# Fitting a helical minibinder to a molybdenum cofactor guanylyltransferase

The surface covered by this binder is a long, exposed target loop, together with neighbouring stretches of helix and strand. It mixes hydrophobic side chains, charged groups and accessible backbone. The target is molybdenum cofactor guanylyltransferase from Sphingomonas sp. EC-HK361, possibly just one domain of it, and the binder is a three-helix protein of 63 residues.

Target sequence: MPTSTTCSAFLPDMVPAPRVLGAIIAGGAARRFGSDKGAALFAGRALIDHAVATLAPLVDDVAIVGRKWVGLQSVPDRPGPGLGPMGGIAGSLGFARDMDYAGVLTMGCDTPVVPPALLKRLLAEDAAWCTDNPVIGFWPVRSAGEALAYAASDPKRSVRGWASSIGAVGIAWPGIANLNTPDDLARLEAR

Starting binder: METEEEKAKKKFEKIIEVMKKNGPGDVDEVQELTDEFFLLARKHYPMTNFYESIRGVVEELKK

Structure prediction before any mutation:
Amino acid sequence: MPTSTTCSAFLPDMVPAPRVLGAIIAGGAARRFGSDKGAALFAGRALIDHAVATLAPLVDDVAIVGRKWVGLQSVPDRPGPGLGPMGGIAGSLGFARDMDYAGVLTMGCDTPVVPPALLKRLLAEDAAWCTDNPVIGFWPVRSAGEALAYAASDPKRSVRGWASSIGAVGIAWPGIANLNTPDDLARLEAR
Amino acid sequence: METEEEKAKKKFEKIIEVMKKNGPGDVDEVQELTDEFFLLARKHYPMTNFYESIRGVVEELKK
């Protein structure tokens, strides 16, 4: 029996807590908005700033996926760009595996108000997703290989199909506002 | 001998320097430095403080 393993003064302090990466899935989503959706202002702040403010209290680090944004670690979509949100999820999981995170909490930049209660509920599961907005989910890093294979080969690359394939818990959360057009932004700010 | 914290501070200062020279727009070099900063130093700088500082510089340079 190794005697060093019974020294409680070191063992509790030396065991790192599992770390969670927050990932803003931002590849390709801006095309229908007519300009740079992530930089569009809501209540005087960029949509990406809102996403950071939402994720940062709940995760250990935040990265942006599929684009660059000054101030954030940038992660590429995998296996490449143009594969929809699933490419971003796969890229974030690959990065998280490489950097020794335990899981990835994902969201898009087109939902300026995401309830923290939803995100906390997702984090309580091994794998979970919002059935009303599939890019919002929590994925274990051990699924990185499966995510990369799915993004590379599945004809639809749907996040719903991915979540089903790994048995992720579906959580319904209606009422999350999406910003698909500038008119959507004006309506949400008027509320 | 430089500590990890001193290396991180130098990298942060370099990011600010490059932003001031090149502007906040098309700044692939700033992104590369930012990625390196987080690999080196994320435990020394709370993510929120770093982010707000950098965004503050971006907004100032737009004026």

All structures here are computed, so every effect on binding is a prediction rather than a measurement. Each trial modifies the best design so far, called the reference, and is compared with it.

## Helix 3 and the binder loop before helix 2

Trial 1 is Y51L. The binder's Y51 hydrogen-bonds to target D49 and W69 and rests against V52, W69, G71 and L72. The variant is predicted to bind far worse, and the starting design remains the reference. No reliable binding arrangement emerges. Leucine keeps hydrophobic character but lacks the ring and hydroxyl, which probably let tyrosine cover this patch and reach its polar edge.

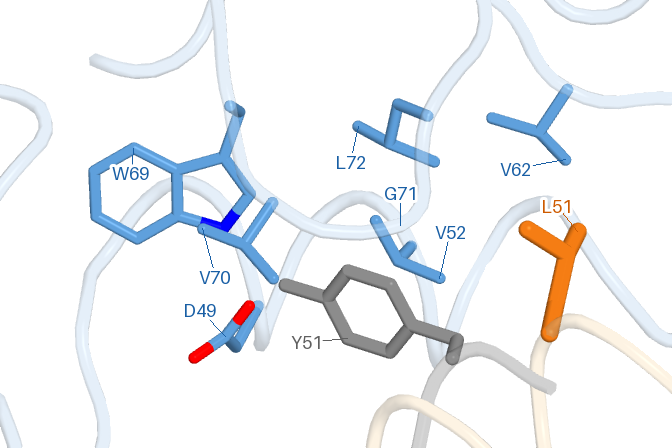
Y51L beside target D49, V52, W69, G71 and L72, with the old side chain gray, the new one orange and target residues blue. Only one of the repeated predictions is pictured each time, with dashes for its possible hydrogen bonds; some don't hold up in repeat predictions, and the text doesn't count them.

Trial 2, V27S, changes a binder loop residue that only grazes target V70. Predicted binding is improved, and this becomes the reference. Serine itself just brushes target K68, but its neighbour D26 gains a salt bridge to target R67 and a hydrogen bond to the V70 backbone. The benefit looks indirect: a small polar residue may let the loop settle with D26 facing the target.

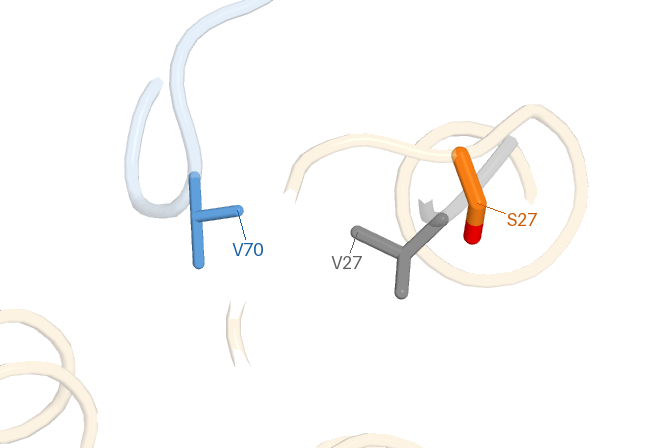
V27S near target V70.

Trial 3 combines S27N/Y51E, replacing the serine near target K68 and the tyrosine lying among D49, V52, W69, G71 and L72. The pair scores far below the reference and is dropped. Its placement on the target is uncertain. Glutamate would put a negative charge beside D49 and hydrophobic groups, a plausible problem, although its effect cannot be separated from that of S27N.

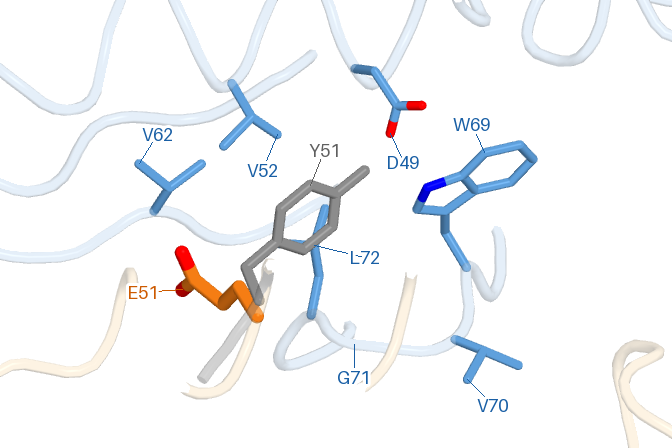
Y51E laid onto the earlier design's pose, with target D49, V52, W69 and L72.

Trial 4 makes I54Q, where the binder's isoleucine sits against target V70 and G71. The modelled interaction gets much weaker, so I54 stays. The model finds no convincing complex, perhaps because a flexible polar amide is a poor cover for valine and the bare backbone of glycine.

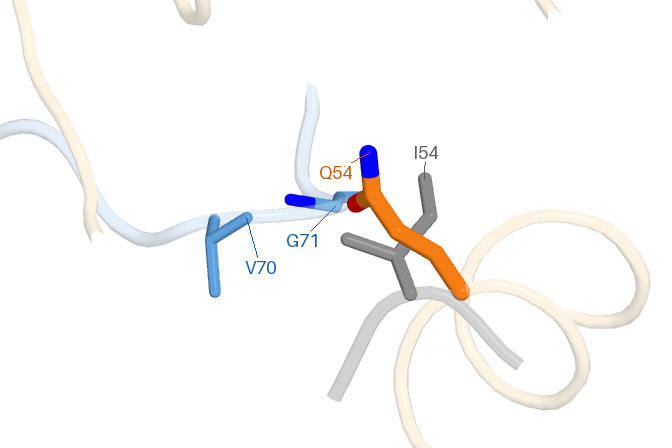
I54Q beside target V70 and G71.

## Charged and polar contacts around the target loop

Trial 5 is R42K on binder helix 2, where the reference's arginine only skims target M99 and Y101. It underperforms in silico and is set aside. Lysine finds no lasting partner, and binder D35 loses its hold on target Q73, although M47 gains contact with V62. Since the charge is preserved, arginine's reach or broad hydrogen-bonding head may be what matters.

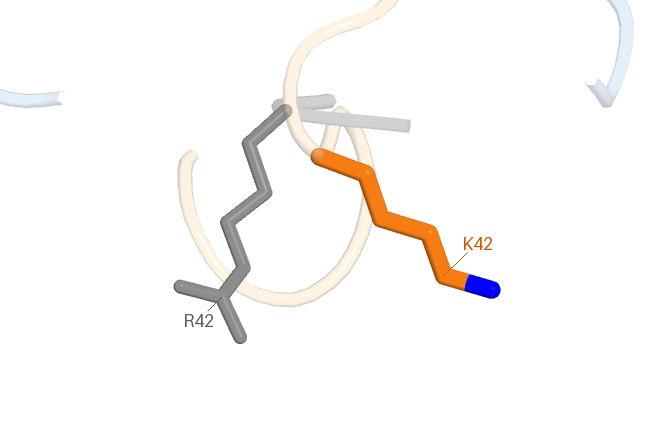
R42K, with the old binder laid onto the new pose and no target residue close enough to draw.

Trial 6 pairs D28W/R55Y. Binder D28 forms a salt bridge with target K68, while R55 forms one with D49, leans on W69 and hydrogen-bonds to the V70 backbone. Predicted binding is greatly reduced, and neither change is kept. The variant has no dependable docked position. Trading complementary charges for bulky rings is a likely cause, but either change could be responsible.

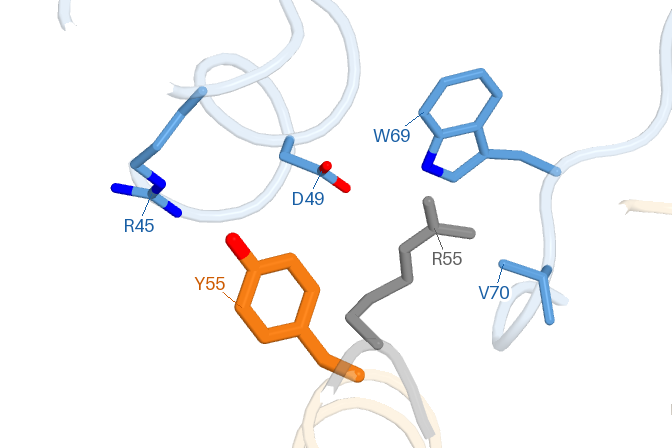
R55Y with target R45, D49, W69 and V70.

Trial 7 is D26Y/Y51H. Binder D26 engages target R67, K68 and the V70 backbone, and Y51 spans the patch from D49 to L72. This design is predicted to bind worse and is not retained. Y26 contacts and hydrogen-bonds to K68, but the R67 salt bridge goes, as does that between binder D28 and K68. H51 still touches V52 and L72, now hydrogen-bonding to D61 and the V62 backbone instead of D49 and W69. The new bonds apparently do not repay the losses, whose separate costs are unknown.

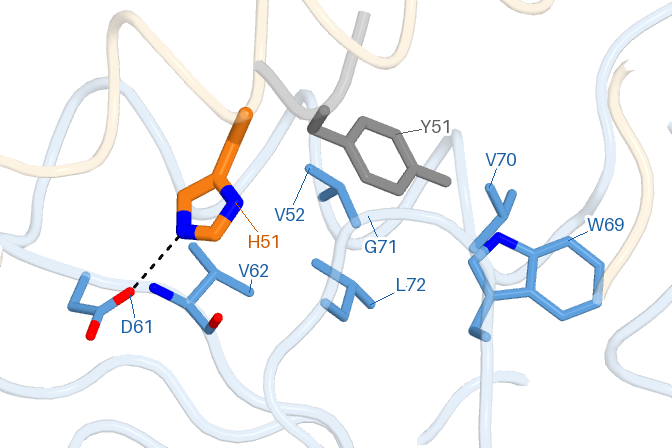
Y51H among target V52, D61, V62, W69 and L72.

## Around target V70 and along helix 2

Trial 8, V58T, alters a helix 3 valine that rests on target V70. It scores below the reference, so valine remains. Threonine hardly reaches V70, the binder moves, and its V30 loses V70 while M19 and D26 pick it up. The two side chains have similar shapes, which suggests that the hydroxyl is unwelcome at this hydrophobic contact.

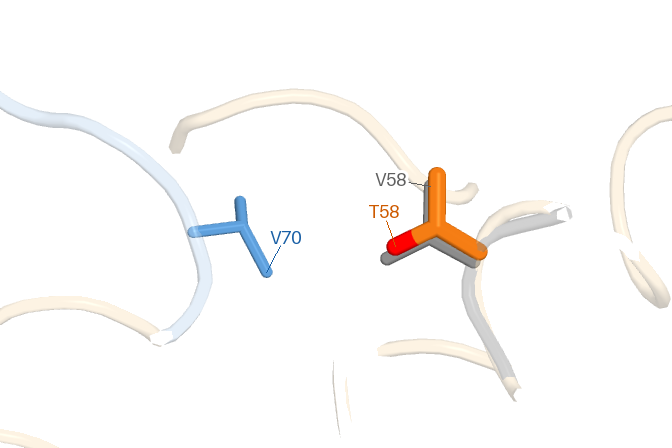
V58T beside target V70, with the old binder laid onto the new pose.

Trial 9 makes R42L, replacing the binder arginine that lightly touches target M99 and Y101. The variant underperforms by a wide margin in silico and is discarded. It cannot be placed reliably on the target. Such light contacts do not explain so large a loss, though the result fits the lysine trial in suggesting a preference for arginine's long polar side chain.

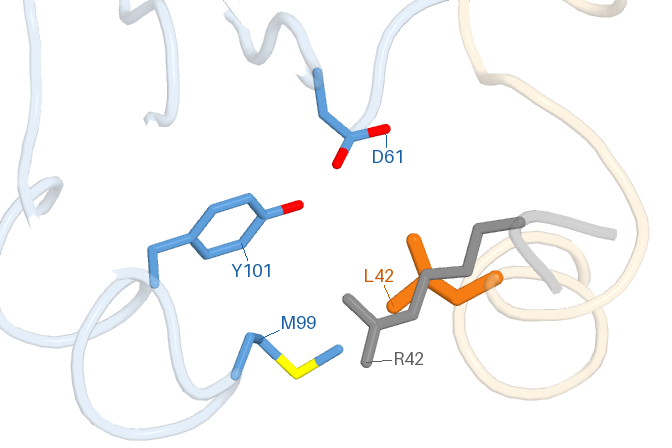
R42L near target D61, M99 and Y101.

Trial 10 is D26F, at the binder aspartate that meets target R67, K68 and the V70 backbone. The modelled interaction gets weaker, and D26 is kept. Phenylalanine lies against K68 and V70 but can supply neither the salt bridge nor the side-chain hydrogen bond, and binder Y51 loses its bond to W69. As with tyrosine at position 26, a ring seems a poor exchange for a carboxylate.

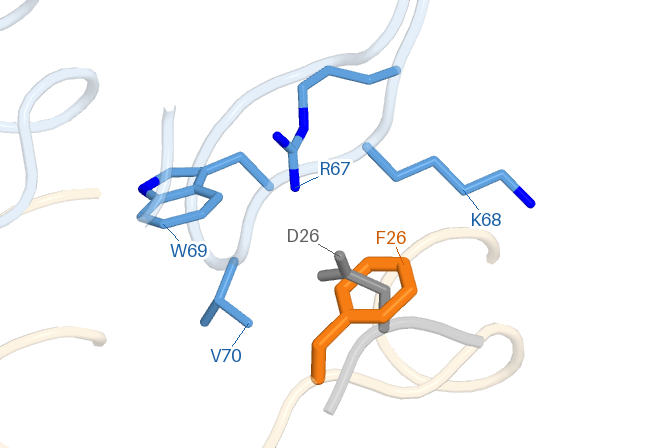
D26F beside target R67, K68, W69 and V70.

Trial 11, Q31N, shortens a binder glutamine that touches target K68 and S74 and hydrogen-bonds to the L72 backbone. Predicted binding is reduced, leaving the reference as it is. Asparagine retains only K68, the binder sits differently, and D26 and D28 lose their salt bridges. The amide probably needs glutamine's extra methylene to reach the target backbone without disturbing its neighbours.

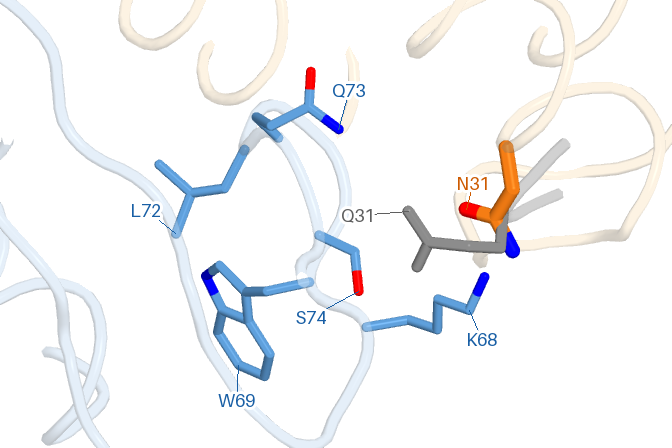
Q31N with target K68, W69, L72, Q73 and S74.

Trial 12 is G56K, at a helix 3 position with no consistent target contact. Predicted binding is essentially unchanged, and the change is not adopted. Lysine also stays clear of the target, which probably explains the indifference.

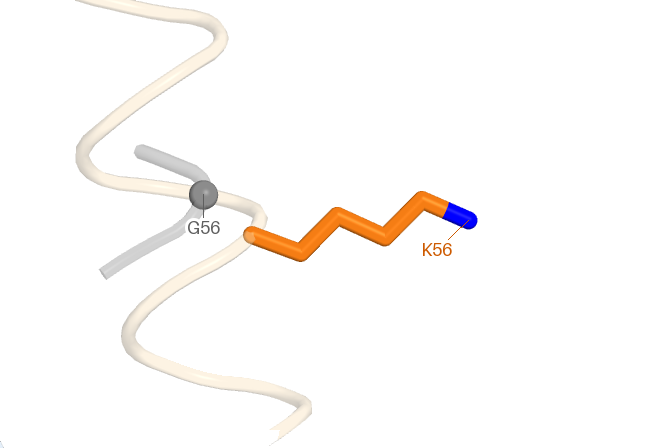
G56K, with no target residue close enough to draw.

Trial 13 makes F38S, where the binder's ring lies against target L72 and Q73. It is predicted to bind worse, so F38 stays. Serine only grazes Q73 and no longer reaches L72, presumably leaving that hydrophobic surface less covered.

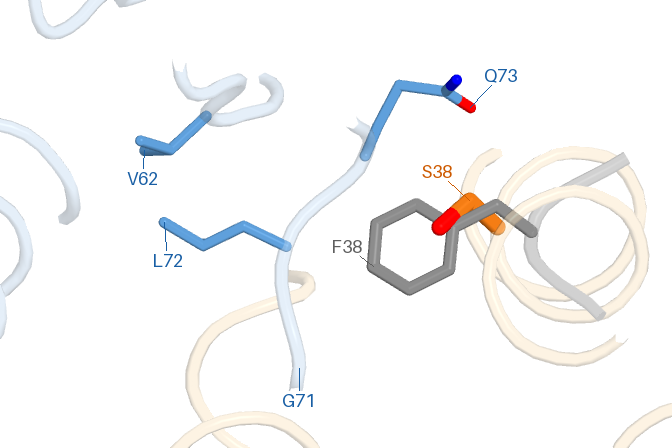
F38S near target V62, G71, L72 and Q73.

## The target strand and the interface margins

Trial 14 combines D35N/M47W. Binder D35 contacts and hydrogen-bonds to target Q73, while M47 just brushes D61. The pair outperforms the reference in silico and replaces it. N35 stays against Q73 and now hydrogen-bonds to the S74 backbone. W47 spreads across V52, A56, D61 and V62 and hydrogen-bonds to the D60 backbone. Binder R42 also gains a salt bridge to D61, though F38 loses L72. A broad indole with a hydrogen-bond donor plausibly suits this patch, but neither change is tested alone, so the credit belongs to the pair.

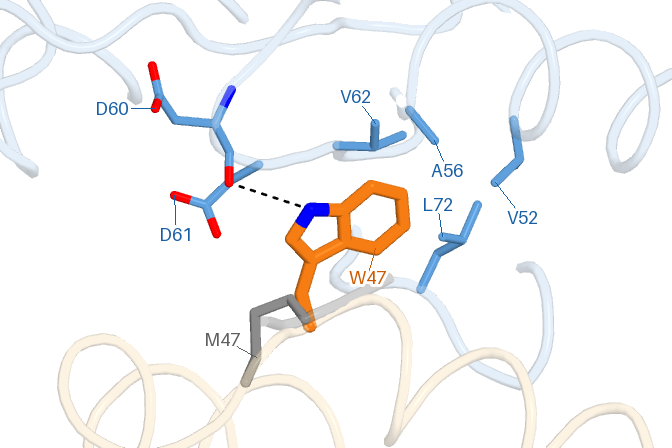
M47W against target V52, A56, D60, D61 and V62.

Trial 15 is G25L, at a binder loop glycine in faint contact with target V70. It scores below the new reference and is dropped. Leucine makes no closer contact, and neighbouring D26 loses R67, K68 and the V70 backbone. Glycine may permit a turn that positions the aspartate.

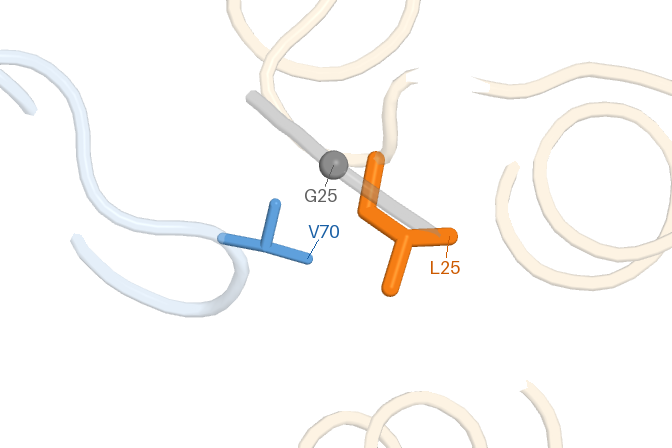
G25L near target V70.

Trial 16, V58F, enlarges the binder valine resting on target V70. Predicted binding is about the same, and valine is retained. The ring keeps contact with V70, while binder V30 loses it, D26 loses its backbone hydrogen bond and R42 its salt bridge. Taken with V58T, this suggests that hydrophobicity matters more than size here.

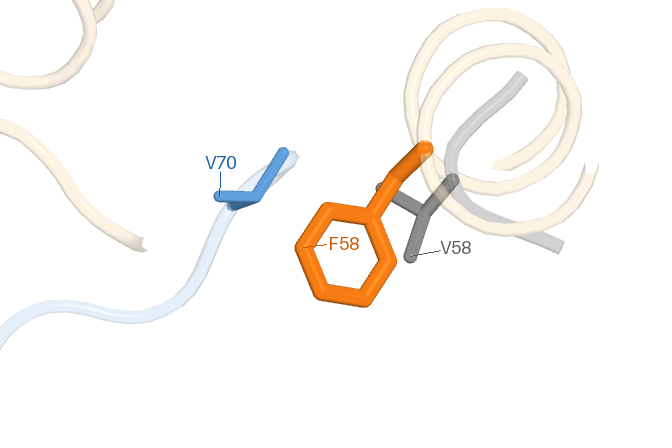
V58F against target V70.

Trial 17 makes F37Y, at a helix 2 residue that does not regularly touch the target. The modelled interaction gets stronger, and this becomes the reference. Tyrosine makes no lasting target contact either. Binder F38 regains L72, while N35 loses Q73 and R42 loses its bonds to D61 and Y101. A subtle adjustment of the helix is possible, but the contacts do not explain the gain.

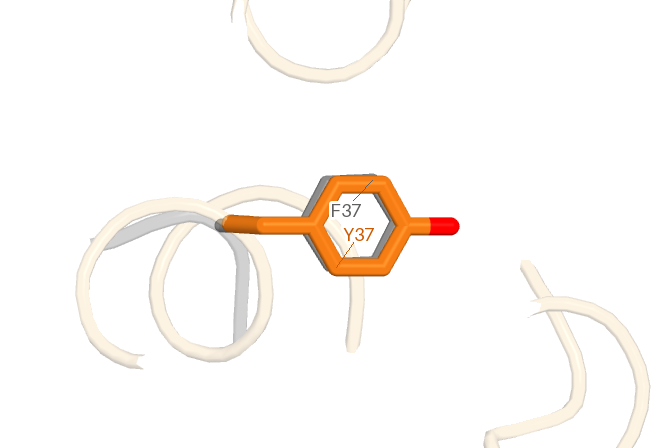
F37Y, with no target residue close enough to draw.

## What this target wants

The best design carries V27S/D35N/F37Y/M47W. It is predicted to bind far better than the start, with a confidently modelled interface.

Final binder: METEEEKAKKKFEKIIEVMKKNGPGDSDEVQELTNEYFLLARKHYPWTNFYESIRGVVEELKK

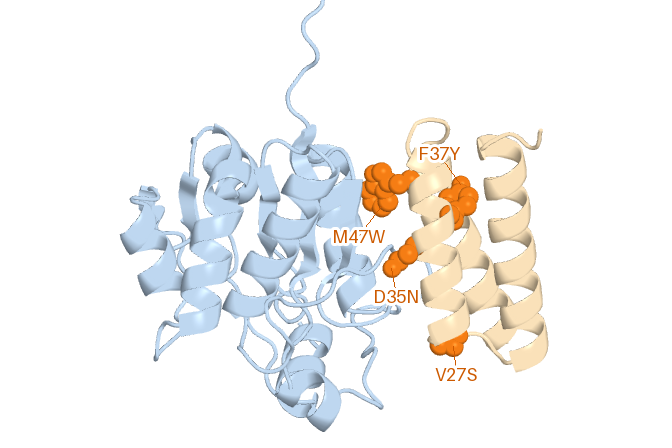
The final complex, with the target pale blue, the binder pale orange and side chains that differ from the start as orange spheres.

The predictions favor hydrophobic cover for target V70, G71 and L72, supplied by binder I54, a nonpolar residue at 58 and the ring of F38. Binder Y51 appears central, joining that cover to a hydrogen bond with target D49. W47 extends the interface over target V52, A56 and V62, and is favored in combination with N35.

Around this core, the predictions favor polar groups with the right charge and reach: binder D26 facing target R67, and Q31 reaching the loop backbone. The D28 and R55 salt bridges, to target K68 and D49, look worth keeping, although they are only tested together. G25 and S27 seem to help position D26, while R42 and Y37 are preferred for less clear reasons.

Avoid polar replacements at binder positions 38, 54 and 58, aromatic rings in place of D26, bulk at G25, and shortening Q31 or trading away Y51 or R42.